User: The target is bis(5'-nucleosyl)-tetraphosphatase [asymmetrical], or possibly one domain of it: MEKSCGLVVFNKNNILLLKYSNNKEQGEGGHWDFPKGHVEPNETEIETALRELEEETGINQVELVDNFRHSINYTFFRKSKPIPKEVVFFLASTVEKEVRLSHEHIDYAWLSFEEAIAKLTYENARNILKKTIPYIKNH

The starting binder is a nanobody: QVQLQESGGGLVQPGGSLRLSCAASGFISSIRFMRWYRQAPGEEREFVAFIYMGGNITNYADSVKGRFTISRDNGKNTLYLQMNSLKPEDTAVYFCVARQAGGSDSWGQGTQVTVSS

Modelled complex:
């Protein structure tokens, strides 16, 4: 089991997405997702999400939304071996718009909800974003 | 490097209160998280609370929510844990832990809290 944690981050009505680099040489570019990363020893899920956000974007001034915790579970293959994966997402607002990308990311975007739904590469991430509707529209 | 020194532990009756302190020194400007962990005899270390320096966000283990409060002073050199409504199951050695930028952890030596009638 691999485990990652991340944050859906919004500023007013705009959602932060990152473009992750593709490790294939097919020239198609990477994929768009939320900031996230692997849990390290002695970390809680929220610590992981906050640390990864800061490492990947430089954003460290956020306000967590209470009672938002949703996970994605799937299996991927590494050299024909099935690896189960969990990704846990929390939700936070920020006043910071400036993004300083890490070396693993090739782009970022602040997008409206509809734009972010369209831009996200994976359906399970779109499902997570849909769960944020009651919190972002009321914000 | 960051050095941490806990104080304020002791013996207290169930329902009582205690305030732990953790003095930080060294490269304290690099600290991203300050935390409390605890370890009862024969048990693994258990997360208690953290404070994240960005946005001053706090978080608590479910077992202590509503009873414990993590805070720090205005100079940001001292971390506190206010423990109210203490129970025998809160008996443990309490550790102050600092996570620096780059992922390094610094641990204090711990302070004993004993809740006993």
């Amino acid at each position: 089991m691999e485990k990652s944690c991340g944050l859906v981050v919004f500023n007013k009505n705009n959602i932060l997405l990152l473009k992750y680099s593709n490790n294939k040489e097919q020239g198609e570019g990477g994929h768009w997702d939320f900031p996230k990363g692997h849990v390290e020893p002695n970390e809680t899920e929220i610590e992981t999400a906050l640390r990864e956000l800061e490492e990947e974007t430089g954003i460290n001034q956020v306000e967590l939304v209470d009672n938002f915790r949703h996970s994605i579970n799937y299996t991927f293959f590494r050299k024909s071996k099935p690896i189960p994966k969990e990704v846990v997402f929390f939700l936070a607002s920020t006043v910071e718009k400036e993004v300083r990308l890490s070396h693993e990311h090739i782009d970022y975007a602040w997008l409206s909800f509809e734009e972010a739904i369209a831009k996200l590469t994976y359906e399970n991430a779109r499902n997570i974003l849909k769960k944020t509707i009651p919190y972002i529209k009321n914000h | 490097q960051v050095q941490l020194q806990e104080s304020g532990g002791g013996l207290v009756q169930p329902g009582g209160s205690l305030r732990l302190s953790c003095a930080a020194s060294g490269f304290i400007s690099s600290i991203r998280f300050m935390r409390w962990y605890r370890q009862a005899p024969g048990e693994e270390r258990e997360f208690v609370a953290f404070i994240y320096m960005g946005g001053n966000i706090t978080n608590y283990a479910d077992s202590v929510k509503g009873r414990f409060t993590i805070s720090r002073d205005n100079g940001k050199n001292t971390l506190y844990l206010q423990m109210n409504s203490l129970k025998p199951e809160d008996t443990a050695v309490y550790f102050c832990v600092a996570r620096q930028a780059g992922g390094s952890d610094s641990w204090g030596q711990g302070t004993q809290v004993t809740v006993s009638s």

Where does it sit on the target?

Advisor: The site combines the target's helical residues I46, E47, L50, R51 and E54 with loop residues E40 to T44, I59 to V62, and L64, so it mixes acidic and hydrophobic surface. Numbering is sequential along each chain, with no antibody scheme. All structures and binding effects here are predicted, and none is measured. Each mutant is compared with the parent, meaning the best design so far.

User: How does binding shift, if at all, with M53I in CDR2 and Q100L in CDR3?

Advisor: It shifts sharply downward in the prediction, so the starting design remains the parent. Neither M53 nor Q100 of the binder has a steady hold on the target, yet the mutant cannot be placed with confidence. Contacts don't explain this. The branched isoleucine might disturb the shape of CDR2, but the two substitutions can't be separated.

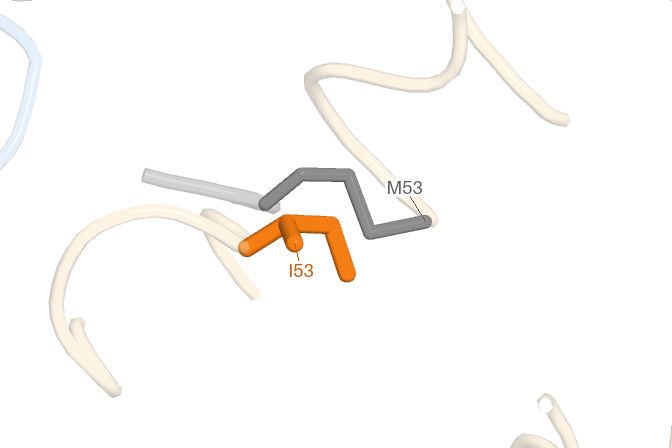
The binder's M53I, with no target residue near enough to draw; close-ups show old side chains in gray, new ones in orange and target residues in blue. Only one of the repeated predictions is pictured each time, with dashes for its possible hydrogen bonds; a bond that most other predictions lack is treated as absent in the text.

User: Is R35D in CDR1, together with G55F in CDR2, affinity-enhancing, affinity-reducing or neutral?

Advisor: It is predicted to be affinity-reducing, and both are dropped. The binder's R35 forms a salt bridge with target E47, whereas D35 sets a negative charge beside that glutamate. The binder's G55 makes a backbone hydrogen bond to target Q61, while F55 rests against N60 and Q61 instead.

Elsewhere, the binder's R99 moves away from target R51 and trades its salt bridges to E40 and E43 for a hydrogen bond to the N42 backbone. The binder's R32 gains a salt bridge to target E55 but approaches the like-charged R51. Repulsion at E47 is a plausible cause, though G55F may contribute.

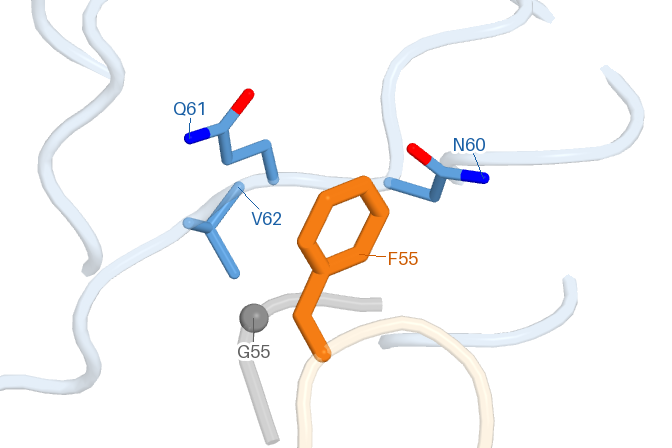
The binder's G55F beside target N60, Q61 and V62.

User: Is the F50V mutant, changed in CDR2, a stronger or weaker binder than the parent?

Advisor: It is predicted to be much weaker, and F50 stays. The binder's phenylalanine lies across I46, E47 and L50 on the target helix, and with valine no reliable binding arrangement emerges. Valine is also hydrophobic, but probably too short to cover that surface.

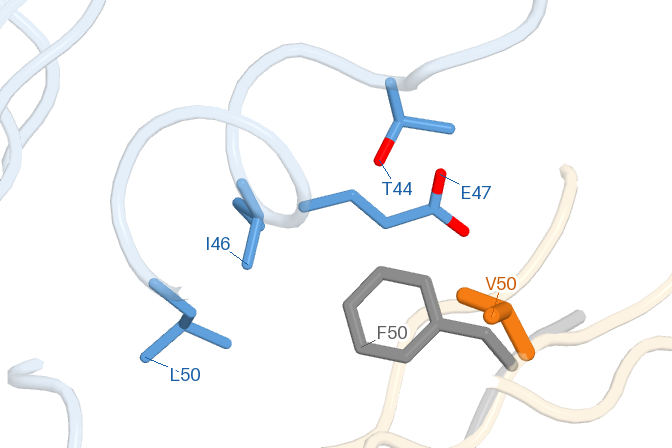
The binder's F50V with target T44, I46, E47 and L50.

User: Does Y52R, also in CDR2, improve binding over the parent?

Advisor: No, predicted binding declines steeply, and the substitution is discarded. The binder's Y52 leans on target L50 and N60 and hydrogen-bonds to E54. The arginine mutant has no dependable placement. Although arginine could in principle pair with E54, it probably can't replace a rigid ring against the leucine.

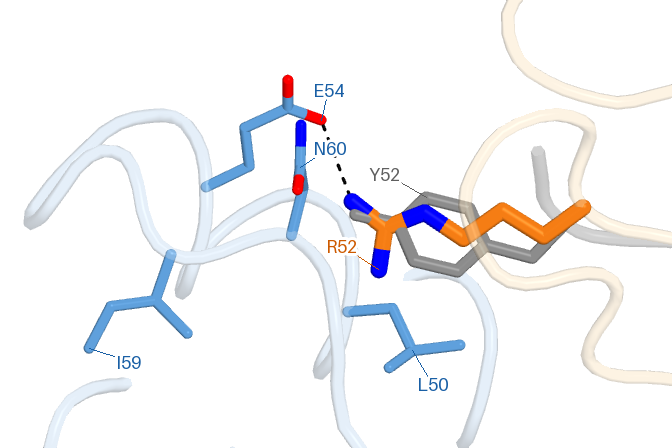
The binder's Y52R with target L50, E54, I59 and N60.

User: If the parent acquires F50H in CDR2 and R99Y in CDR3, which way does binding move?

Advisor: Far downward, by the prediction, so the parent is unchanged. The mutant's position on the target becomes uncertain. Histidine puts a smaller, more polar ring where the binder's F50 covers target I46, E47 and L50. Tyrosine removes the charge with which the binder's R99 pairs with target E40 and E43, though it also removes a like charge near R51. Either substitution could be responsible.

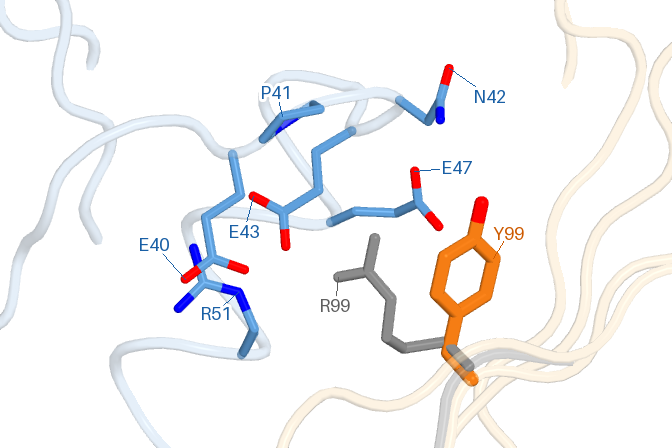
The binder's R99Y, with the mutant laid onto the parent's pose, near target E40, P41, N42, E43, E47 and R51.

User: With I28T in CDR1 and Q100L in CDR3, does the binder hold on more firmly?

Advisor: No, it is expected to hold less firmly, and neither is kept. Neither position engages the target steadily before or after, so any effect seems indirect. The binder's Y52 swaps its hydrogen bond to target E54 for one to the N60 backbone, and binder G54 gains a backbone hydrogen bond with target V62. Meanwhile binder I57 loses target V62, and binder R99 loses its salt bridge to target E40. The decline is milder than when Q100L accompanies M53I, but Q100L is not isolated in either mutant.

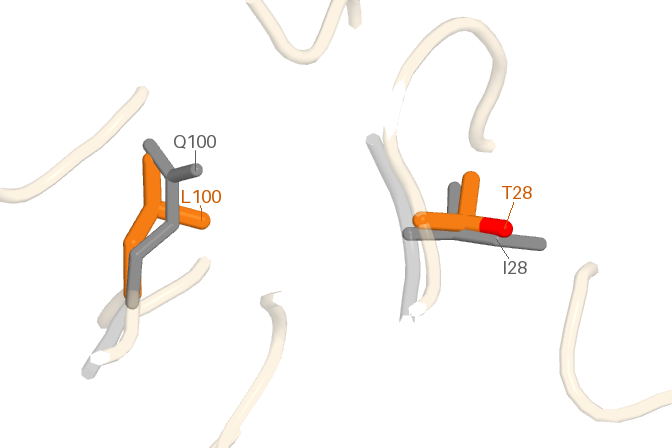
The binder's I28T and Q100L, with the old binder laid onto the new pose and no target residue close enough to draw.

User: What shift in binding comes with I57L in CDR2 and R99K in CDR3?

Advisor: A predicted shift upward, and this mutant becomes the parent. The binder's L57 meets target L50, V62 and L64, just as isoleucine does. Its K99 keeps the salt bridges to target E40 and E43 and still lies near R51. The additions are elsewhere: binder F33 now reaches target R51, and the binder's G54 backbone hydrogen-bonds to target Q61. Preserving the chemistry while changing the shape may let the interface settle better, but neither substitution can be credited alone.

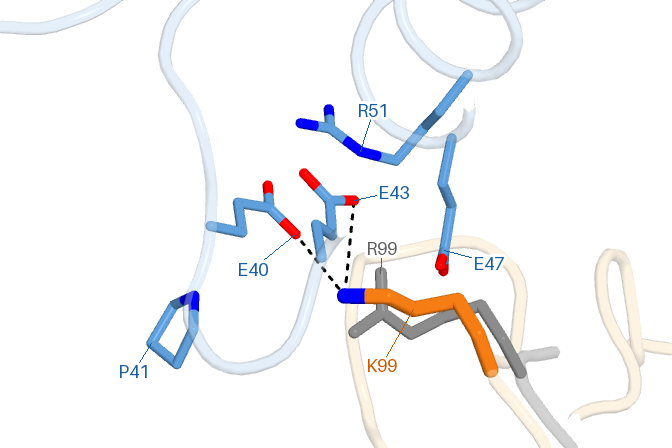
The binder's R99K with target E40, P41, E43, E47 and R51.

User: How would you classify the effect of G55S in CDR2 on affinity?

Advisor: As affinity-enhancing in the prediction, so S55 is carried forward. In the current parent, the binder's G55 only grazes target N60 and Q61. Serine fits against Q61 and hydrogen-bonds to the backbone of target V62. A small polar side chain seems to suit this loop, where it can reach an exposed backbone group without needing much room.

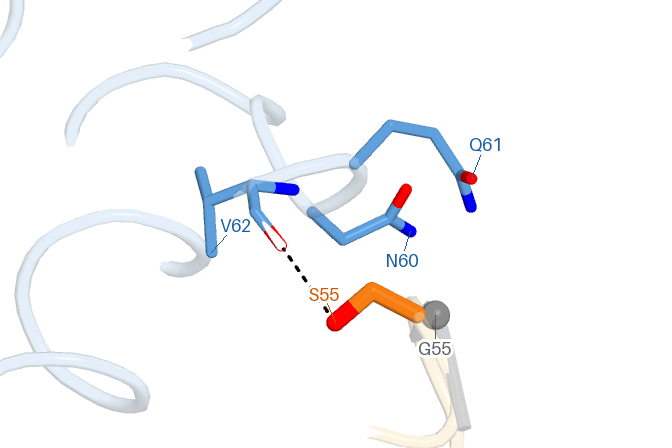
The binder's G55S beside target N60, Q61 and V62.

User: Does R35K in CDR1 make a stronger or weaker binder?

Advisor: A stronger one, as modelled, and K35 joins the parent. Lysine retains the salt bridge that arginine makes with target E47. It also lies against that glutamate and hydrogen-bonds to the backbone of target N42. Its compact charged tip probably fits between helix and loop better than arginine's broad one. A need for positive charge here would also fit the decline of the mutant containing R35D.

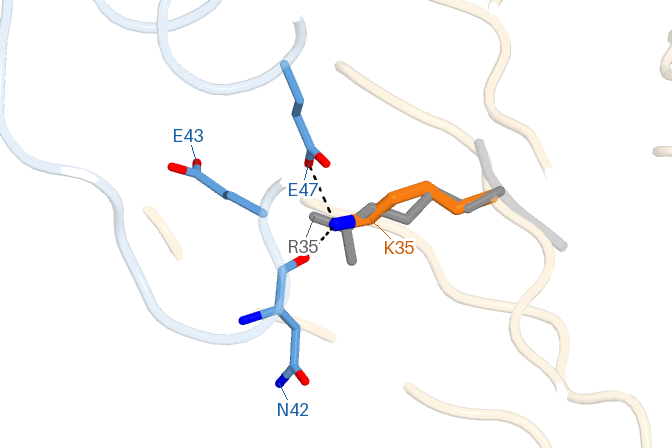
The binder's R35K with target N42, E43 and E47.

User: Compared with this parent, is binding improved by F50Y and Y52V in CDR2?

Advisor: No, computed binding falls a long way, and both are left behind. The model finds no convincing way to dock this mutant. F50Y adds a hydroxyl to the binder ring covering target I46, E47 and L50. Y52V removes both the ring against target L50 and N60 and the hydroxyl that bonds to E54. Losing Y52 could be enough, as Y52R suggests, so the effect of tyrosine alone at binder position 50 remains open.

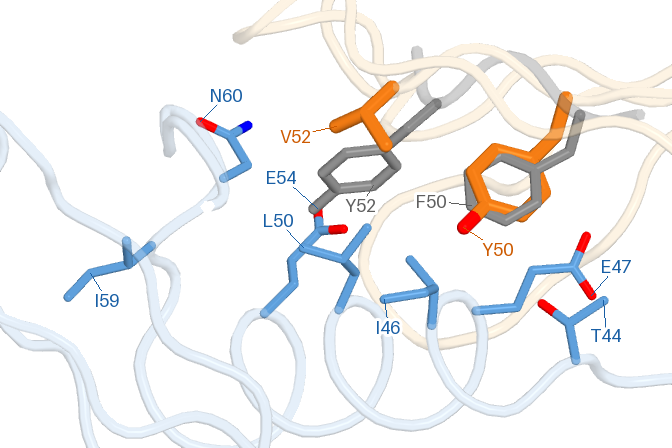
The binder's F50Y and Y52V with target T44, I46, E47, L50, E54, I59 and N60.

User: Suppose the parent takes on F33N in CDR1. In which direction does binding go?

Advisor: Steeply downward in the prediction, so F33 is retained. The binder's phenylalanine spans target E47, L50 and R51. Asparagine touches and hydrogen-bonds to E47 but leaves the other two. The binder's Y37 also stops resting on target N42, and its F50 loses target I46, which binder N59 now touches. Binder K99 moves away from target R51. The new hydrogen bond apparently cannot make up for the ring's broad nonpolar coverage.

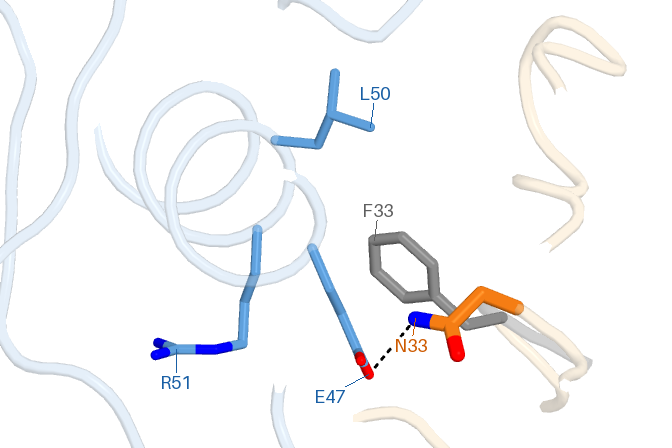
The binder's F33N with target E47, L50 and R51.

User: Would F33Y in CDR1 with D105Q in CDR3 give a firmer hold?

Advisor: No, the predicted hold is far looser, and the parent stays as it is. How this mutant would sit on the target is unresolved. Tyrosine keeps the ring that binder F33 lays on target E47, L50 and R51, but its hydroxyl may be hard to accommodate. The binder's D105 only brushes target P41 and N42, though it could matter to the shape of CDR3. The loss can't be assigned to either alone.

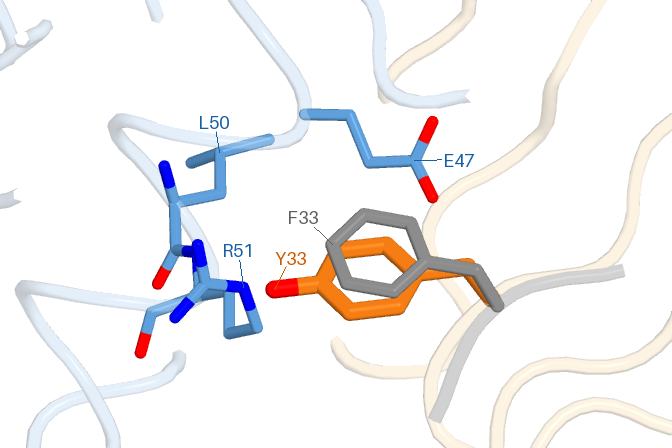
The binder's F33Y with target E47, L50 and R51.

User: Does binding shift with R32L in CDR1?

Advisor: It is predicted to shift downward, so R32 stays. The binder's arginine forms a salt bridge with target E54, while leucine makes only glancing contact with R51 and E54. This charged stretch of helix seems to offer a hydrophobic side chain little in exchange for the lost pairing.

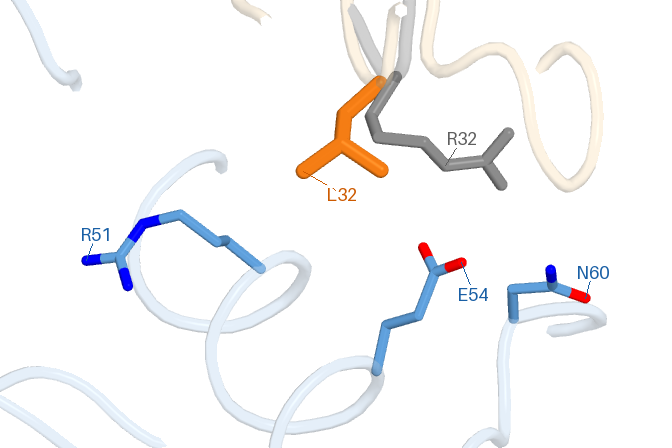
The binder's R32L with target R51, E54 and N60.

User: Does L57W in CDR2 count as enhancing, reducing or neutral for affinity?

Advisor: Reducing, according to the prediction, and it is not adopted. In the present parent, the binder's L57 rests on target L64. Tryptophan keeps that contact and also reaches target I46, so the contacts alone don't explain the decline. The bulky ring may fit this patch less comfortably than leucine.

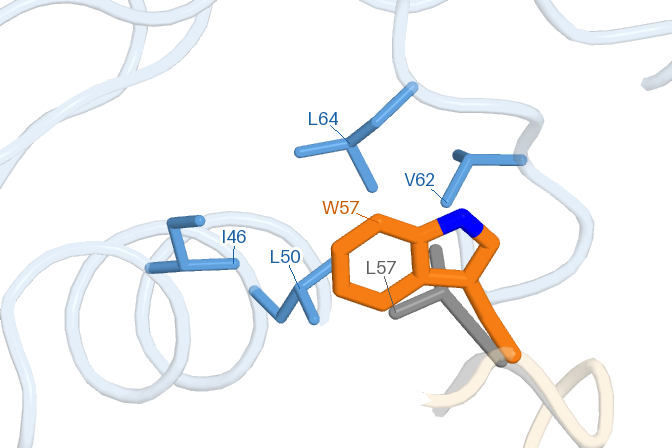
The binder's L57W with target I46, L50, V62 and L64.

User: Is the L57E mutant stronger or weaker than the parent?

Advisor: Much weaker, as computed, so L57 remains. Glutamate still touches target L64 and adds a hydrogen bond to its backbone, and binder S55 gains contact with target V62. However, putting a charge against a hydrophobic patch probably costs more in lost hydration than these contacts repay.

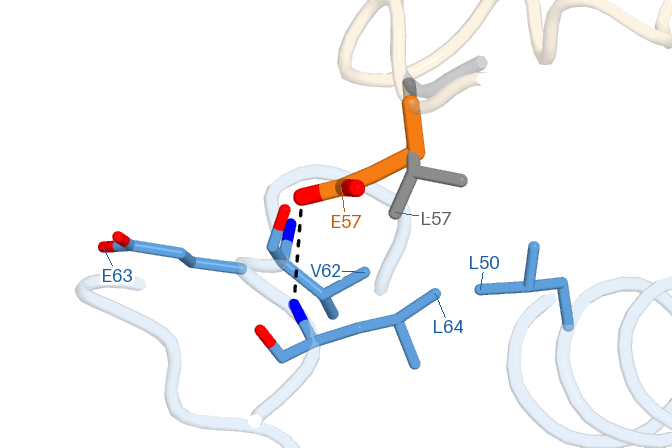
The binder's L57E with target L50, V62, E63 and L64.

User: Which design is best overall?

Advisor: The one carrying R35K, G55S, I57L and R99K, which has a confidently modelled interface and is predicted to bind far better than the start: QVQLQESGGGLVQPGGSLRLSCAASGFISSIRFMKWYRQAPGEEREFVAFIYMGSNLTNYADSVKGRFTISRDNGKNTLYLQMNSLKPEDTAVYFCVAKQAGGSDSWGQGTQVTVSS

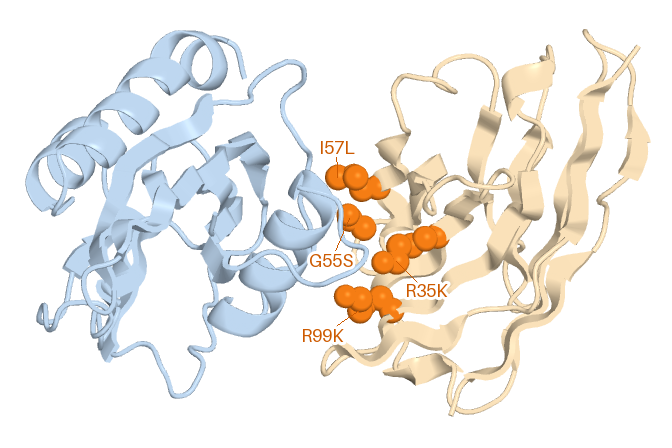
The whole final complex, with the target in pale blue, the binder in pale orange and side chains that differ from the start as orange spheres.

User: What does this target want from a binder?

Advisor: The predictions favor aromatic rings over the target helix around L50: phenylalanine at binder positions 33 and 50, and tyrosine at 52, which also bonds to target E54. Around them they favor positive charges facing glutamates, with binder R32 at target E54, K35 at E47, and K99 at E40 and E43. In the binder's framework, Y37 and W107 meet target N42, and F47 meets T44.

At the other edge, they favor a medium-sized aliphatic residue at binder position 57, against target L64, and serine at 55, although the serine's contacts are not steady in the final model.

They disfavor replacing the central rings with small or charged side chains, removing the positive charges, and putting tryptophan or glutamate at binder position 57. Even changes away from the contact surface can lower predicted binding. The predicted gains all come from modest substitutions around an intact aromatic core.